# Mutations in a minibinder against a Cyclobacteriaceae polyketide cyclase/dehydrase

The target is a polyketide cyclase/dehydrase from Cyclobacteriaceae.

Target sequence: MKTHLSILLIMLKISVVNAQISSKKFNPETNLIEWPEQFNPEKSDFYVHNEIEINAAPEVVWKLLIEASDWNKWYGNIQDIQFENPQQRDLSAGTKVFWKSMGQELNNTVMQFDPNKALAWQFDEANIQGYHAWLIIPTENGCKVITDESQTGRLARLQKVFLPNKLKKQHDEWLVKLKEHAENPVSLSMSLQIPNNNHLTKTVE

Starting minibinder sequence: SRRERRERRERMLRLGRKIYKFLLEVLKELEENGGDPALITEVRQLIYIFREFIEEEEEKLEEEEEEEEEEE

Predicted complex (target, then binder):
């Protein structure tokens, strides 16, 4: 027991020393997300920002994003997705859903659900808390998708020190896969049977 | 310099490996003695972080060694 406490204290000390660096990448003048005060990136322990341009309608992107039961068919960094309601397959307002990501077991609650515009969920585990937000912004040729995550807790501080780029890289991969499947139904059908959500011909017209 | 970056990486890797091995011993002790489930969960989370750190740094070290061999 004392040995475990000594290791945790060393890790906590290292985390505290480096905690200030993460918040310097947040730009409050340009960030479009309304952050809960608990997760304000100016004060949080770890923050990532990712964005991508997608040449598909916001509605196409939204559908892929809320169909959480199908995420692991095209994005490989989330495992064991389990809705509190076992008959539910898609995210909706107030949904409670469990998954594994980045070595963590996360119990998520959907906190914002604005169809075709904004989605956010929160998790509140003993050693890590987080708020993960998505914005879909219409553009001339489709949409711009922003995804930001802000975290608090000792594991967030340790992640910043030892894995400072991993979450950002995973979120970049998530956005690239989302783009590929929203823009190219052939790519999705090659990995899966062709589902109804691959009707790009409806969006071309 | 590239050599200084490689040497710093090697030092951090040695430290990371020591911490990782210690955490594995801590986990084994906790599991064998019926330790607090919350502490076991935290130790597993730490093990994940250091395992991933070691793997990433080992890949970069291999890349740096290959670059040095090609230049010689």
């Amino acid at each position: 027991m004392k040995t475990h406490l000594s290791i945790l204290l060393i890790m906590l000390k290292i985390s505290v020393v480096n905690a200030q660096i993460s918040s310097k990448k947040f730009n409050p003048e340009t960030n479009l997300i309304e952050w809960p005060e608990q997760f304000n990136p100016e004060k949080s322990d770890f923050y990532v920002h990712n964005e991508i341009e997608i040449n598909a309608a916001p509605e196409v992107v939204w559908k892929l994003l809320i169909e959480a039961s199908d995420w692991n068919k095209w994005y490989g960094n989330i495992q064991d997705i389990q809705f509190e309601n076992p008959q539910q397959r898609d995210l909706s307002a107030g949904t409670k859903v469990f998954w594994k990501s980045m070595g963590q077991e996360l119990n998520n609650t959907v906190m914002q659900f604005d169809p075709n515009k904004a989605l956010a969920w929160q998790f509140d585990e003993a050693n890590i808390q987080g708020y993960h937000a998505w914005l879909i912004i219409p553009t001339e040729n489709g949409c711009k998708v922003i995804t930001d995550e802000s975290q608090t807790g000792r594991l967030a501080r340790l992640q910043k020190v030892f894995l400072p780029n991993k979450l950002k890289k995973q979120h970049d991969e998530w956005l690239v896969k989302l783009k590929e499947h929203a823009e190219n139904p052939v790519s999705l059908s090659m990995s899966l049977q062709i589902p109804n959500n691959n009707h790009l011909t409806k969006t071309v017209e | 310099s590239r050599r200084e970056r490689r040497e710093r990486r090697e030092r951090m890797l040695r430290l990371g490996r020591k911490i990782y091995k210690f955490l594995l011993e801590v986990l084994k002790e906790l599991e064998e003695n019926g330790g607090d489930p919350a502490l076991i969960t935290e130790v597993r989370q730490l093990i994940y972080i250091f395992r991933e750190f070691i793997e990433e740094e080992e890949e970069k070290l291999e890349e740096e060694e290959e670059e040095e061999e090609e230049e010689e």

The structures and binding outcomes described here all come from computational prediction, and none has been measured.

## L15F and E55K

Together, L15F and E55K are predicted to strengthen binding to the target. Position 15 lies in the binder's first helix and position 55 in its second, and neither holds a steady contact with the target before or after mutation. One change enlarges a hydrophobic side chain and the other reverses a charge, but the contacts do not explain the gain. Both are carried forward.

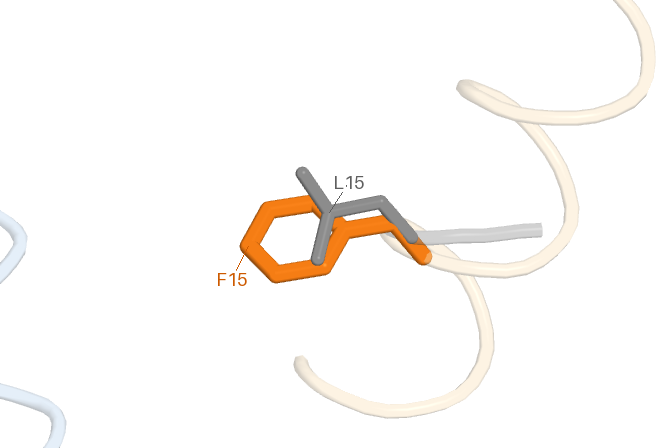
Close-up of L15F, with the old side chain in gray and the new one in orange; target residues, blue in the close-ups, are too distant to appear here. Throughout, dashed lines are the polar contacts of just the one model drawn; some don't hold up in repeat predictions, and the text doesn't count them.

## I19T, E42T and F53Y

The predicted effect of I19T, E42T and F53Y is to strengthen binding. In the second helix, E42 gives up a salt bridge with target R154, and the shorter, neutral T42 hydrogen-bonds to target N127, a loop residue whose amide suits a hydroxyl partner. Y53 keeps the contact that F53 makes with target F162. In the first helix, T19 grazes target H4, which binder F22 now also meets. No single mutation can be credited, and all three are kept.

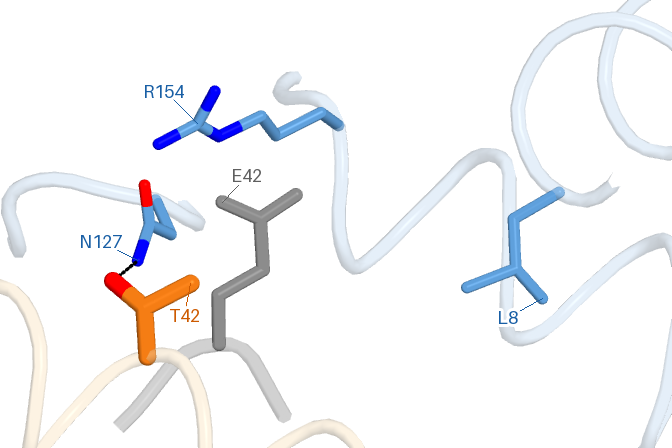
Close-up of E42T with target L8, N127 and R154.

## I49V

With I49V, the predicted affinity of the binder for the target rises. In the best design so far, I49 of the second helix rests against target L158 and F162. Valine, one carbon smaller, keeps these contacts and adds target L163. The pose also shifts: binder V26 reaches target T3, binder Q45 hydrogen-bonds to the backbone of target A126, and binder F22 leaves target H4. The smaller side chain probably lets the helix settle more closely into this hydrophobic patch. V49 is retained.

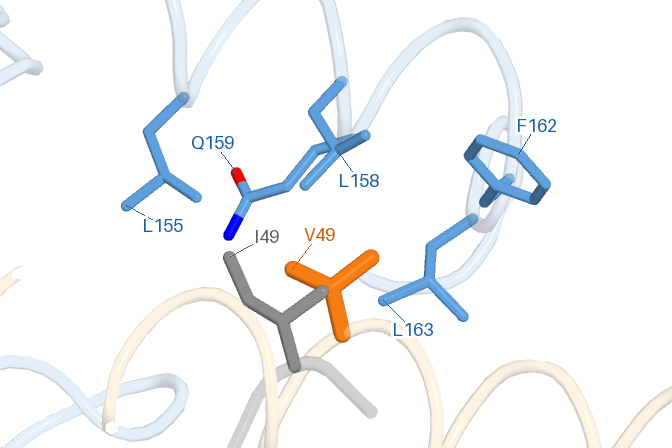
Close-up of I49V with target L155, L158, Q159, F162 and L163.

## Y48L

When the binder is modified by Y48L, its predicted affinity falls sharply. Y48, in the second helix, lies against the target loop at M102 and G103, whereas the mutant cannot be placed on the target with confidence. Glycine leaves the loop backbone exposed, and a flat aromatic ring plausibly covers that surface better than a shorter, branched leucine. Y48 stays.

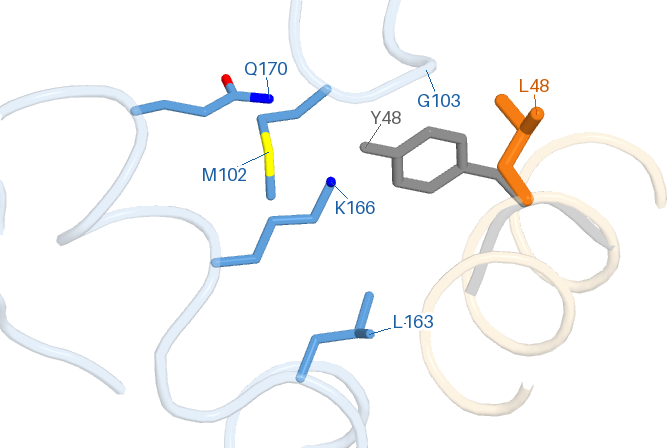
Close-up of Y48L laid onto the earlier design's pose, with target M102, G103, L163, K166 and Q170.

## R17K

R17K leaves predicted binding essentially unchanged. Neither arginine nor lysine at this first-helix position makes a lasting contact with the target, and the positive charge is conserved, which is consistent with the neutral result. The mutation is not adopted.

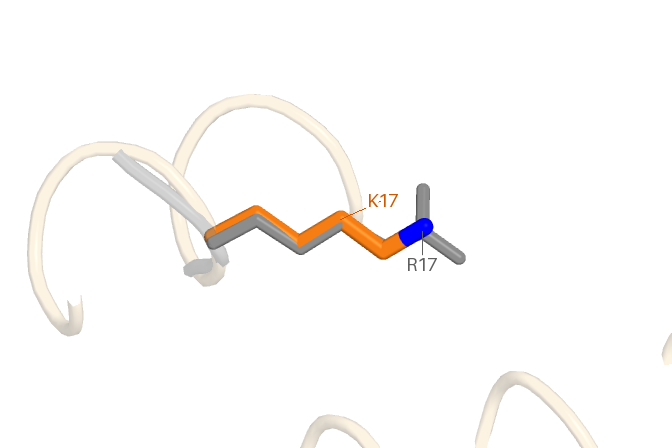
Close-up of R17K, with no target residue near enough to be drawn.

## E56W

The computed effect of E56W is to weaken binding greatly. E56, in the second helix, only brushes target L163 and K166, yet the mutant has no reliable bound pose. A bulky indole may crowd this edge of the interface, and the mutation also removes a negative charge near the target lysine. The best design so far keeps E56.

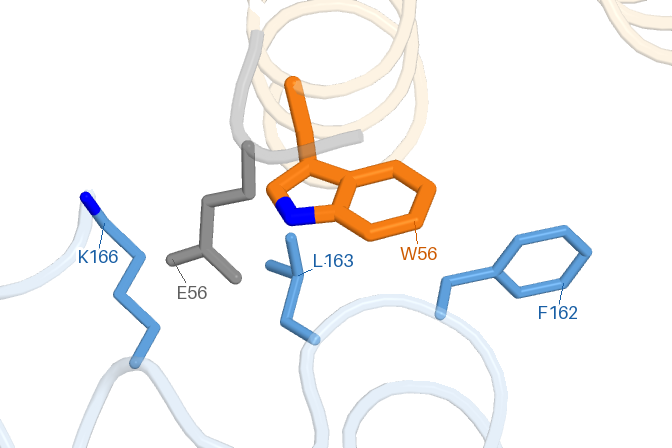
Close-up of E56W with target F162, L163 and K166.

## E52Q

With E52Q, predicted affinity falls steeply. E52, in the second helix, lies against target L163 and K166 and forms a salt bridge with the lysine. Glutamine has nearly the same shape but no charge, and the modelled complex becomes uncertain. Losing the salt bridge while keeping a polar group beside the leucine may be the cause, although this does not show that every replacement needs a charge. E52Q is discarded.

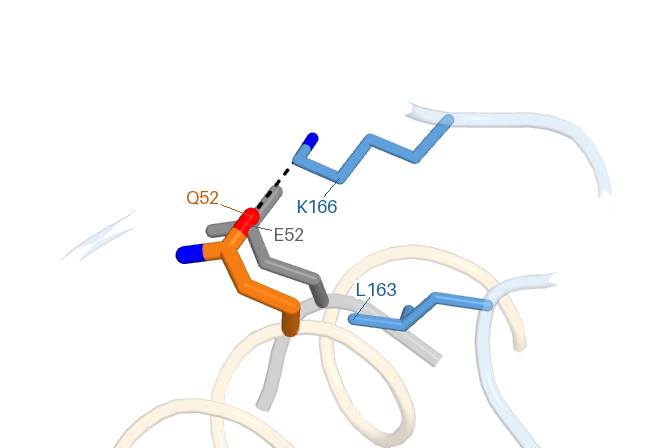
Close-up of E52Q with target L163 and K166.

## F15N and V26L

F15N and V26L modify the binder's first helix, and its predicted affinity falls. In the best design so far, F15 has come to rest against target F162, and V26 against target T3. Neither N15 nor L26 maintains a contact. The pose shifts, and binder Q45 loses its hydrogen bond to the backbone of target A126. A small polar asparagine is probably a poor substitute in an aromatic pairing, but its effect cannot be separated from that of V26L. Neither is kept.

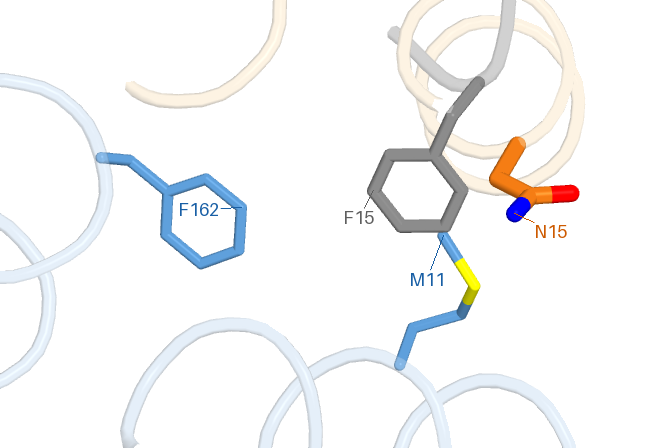
Close-up of F15N with target M11 and F162.

## F15E and L46W

The combination of F15E and L46W is predicted to weaken binding severely. Before mutation, binder F15 contacts target F162, and L46 of the second helix contacts target I7. Afterward, no dependable pose emerges. Glutamate brings a charge to a hydrophobic surface, and tryptophan may be too large for the space beside the target's N-terminal helix. Either could be responsible, and both are dropped.

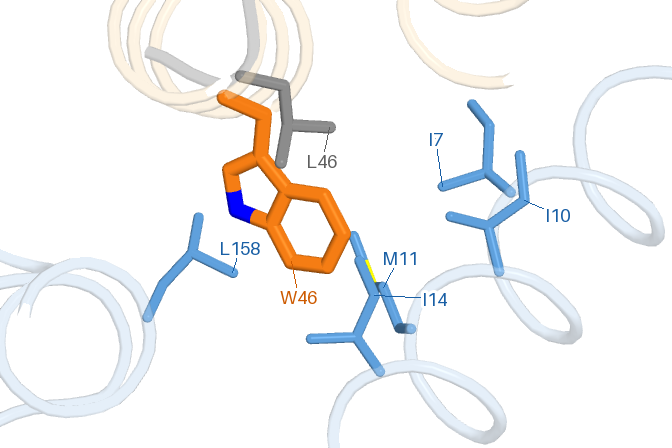
Close-up of L46W with target I7, I10, M11, I14 and L158.

## V26A, F50I, E52R and E56Y

What V26A, F50I, E52R and E56Y do to predicted binding is weaken it greatly. The original binder residues span the interface: V26 meets target T3, F50 meets target F162, and E52 and, more faintly, E56 meet target L163 and K166. The mutant lacks a trustworthy pose. It shrinks two nonpolar side chains, puts a positive charge opposite the target lysine and again places a large ring at position 56. Each is a plausible liability, but none is isolated and none is carried forward.

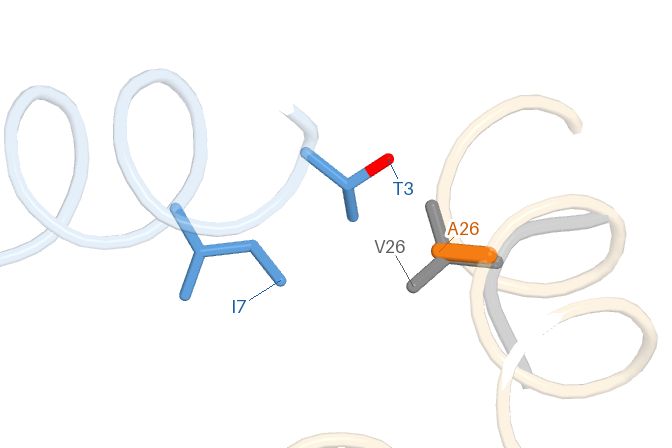
Close-up of V26A laid onto the earlier design's pose, with target T3 and I7.

## V26Q, E52V and E56D

With V26Q, E52V and E56D, predicted affinity stays about where it was. Q26 keeps the contact with target T3 and adds a hydrogen bond to it. V52 loses the salt bridge but still lies against target L163 and K166, while the shorter D56 only skims L163. Binder L39 and V43 gain contacts with target I7.

The salt bridge is therefore dispensable in this combination, despite the result for E52Q. Valine may suit the nonpolar parts of the target's leucine and lysine better than glutamine does, or the new contacts may offset a loss. The best design so far is unchanged.

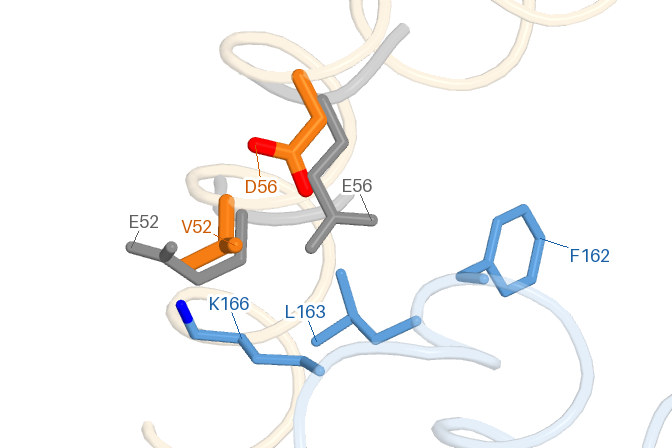
Close-up of E52V and E56D with target F162, L163 and K166.

## L39E

L39E modifies the binder near the start of its second helix, and its predicted affinity rises. L39 rests against target H4, and E39 preserves that contact while adding a hydrogen bond. The histidine ring can donate a hydrogen bond to a carboxylate, which leucine cannot accept, so the polar pairing is the likely source of the gain. E39 is carried forward.

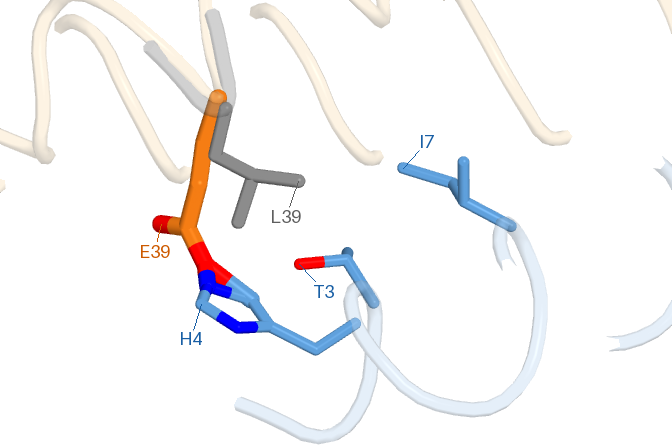
Close-up of L39E with target T3, H4 and I7.

## M12F, Q45E, L46E and Y48P

M12F, Q45E, L46E and Y48P together are predicted to weaken binding drastically. In the best design so far, Q45 hydrogen-bonds to target Q104, N127 and the backbone of A126, and lies against L155. Binder Y48 covers target M102 and G103. Binder M12 lightly contacts target F162, and L46 does the same with target I7, M11 and L158.

The mutant's placement is unresolved. E45 lacks glutamine's hydrogen-bond-donating amide, E46 puts a charge among hydrophobic residues, and P48 removes the aromatic ring and probably distorts the second helix. Their contributions, and that of F12, cannot be separated, and all are rejected.

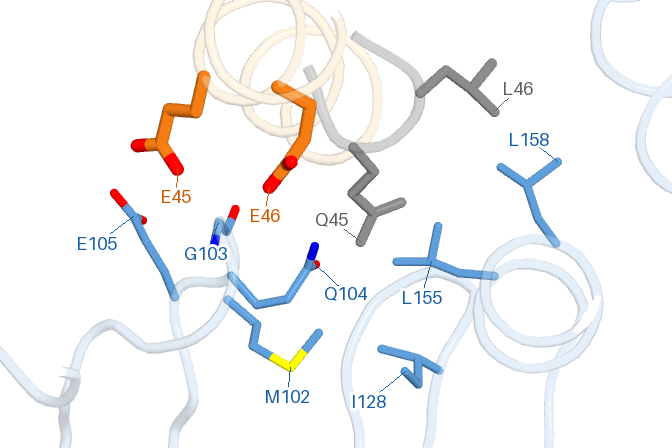
Close-up of Q45E and L46E laid onto the earlier design's pose, with target M102, G103, Q104, E105, I128, L155 and L158.

## E69A

The predicted effect of E69A is to leave binding much as it is. Position 69 lies in the acidic end of the second helix, where neither glutamate nor alanine engages the target steadily. A single charge this far from the interface appears to matter little, and E69 remains.

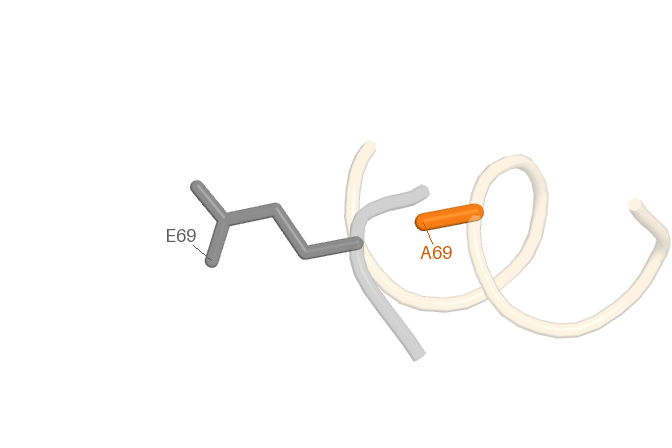
Close-up of E69A, with no target residue within drawing range.

## R8L, K18R, V43T and E62A

With R8L, K18R, V43T and E62A, predicted affinity rises. Positions 8 and 18 in the first helix and 62 in the second make no persistent target contact in either design. V43 in the second helix lies against target I7, and the similarly sized but more polar T43 only grazes it. These contacts do not account for the improvement, which cannot be assigned to any one mutation. All four are kept.

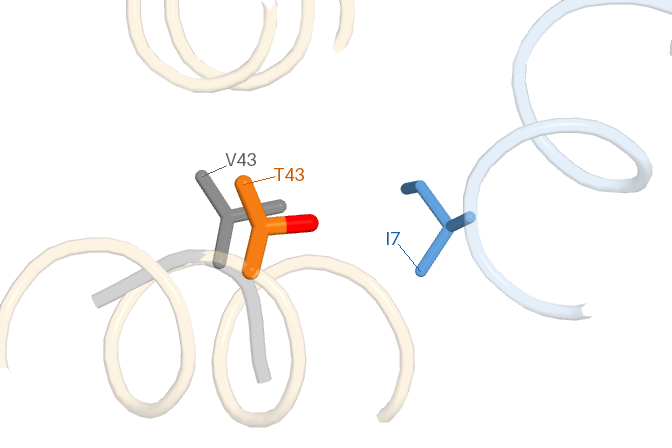
Close-up of V43T with target I7.

## The resulting design

This last mutant is the best design overall, with a confidently modelled interface and predicted binding far stronger than that of the starting design. It carries R8L, L15F, K18R, I19T, L39E, E42T, V43T, I49V, F53Y, E55K and E62A.

Final sequence: SRRERRELRERMLRFGRRTYKFLLEVLKELEENGGDPAEITTTRQLIYVFREYIKEEEEKLAEEEEEEEEEE

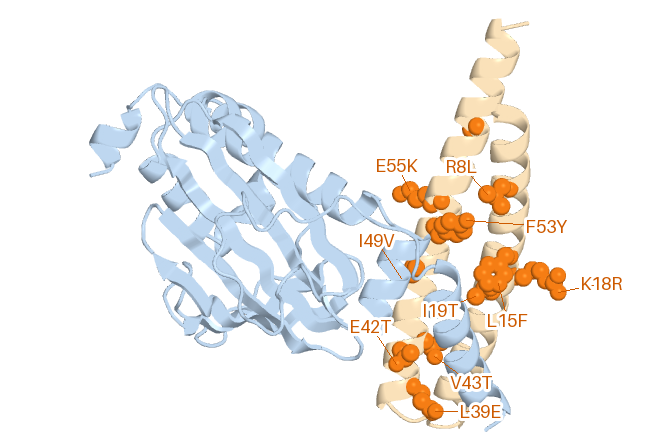
The whole final complex, with the target in pale blue, the binder in pale orange and side chains that differ from the start as orange spheres.

## What the predictions favor against this target

The predictions favor a hydrophobic center supplied mainly by the binder's second helix. Aromatic F15, F50 and Y53 gather around target F162, a compact valine at 49 fits against target L158 and L163, and Y48 covers target M102 and G103. Along the target's N-terminal helix, binder F22 meets S6 and I10, V26 meets T3 and I7, and L46 meets M11. Of these positions, only 48 and 49 are tested by single mutations.

Polar partners are favored around this center. Binder Q45 hydrogen-bonds to target Q104, N127 and the A126 backbone, T42 to target N127, E29 to target T3 and E39 to target H4. Glutamate at 52 pairs with target K166, although valine is tolerated there alongside V26Q and E56D.

The clearest changes to avoid are leucine at 48, glutamine at 52 and tryptophan at 56, each of which alone sharply lowers predicted affinity. Combined mutants also argue, less directly, against polar residues at 15, bulk or charge at 46, arginine at 52 and proline within the binding helix.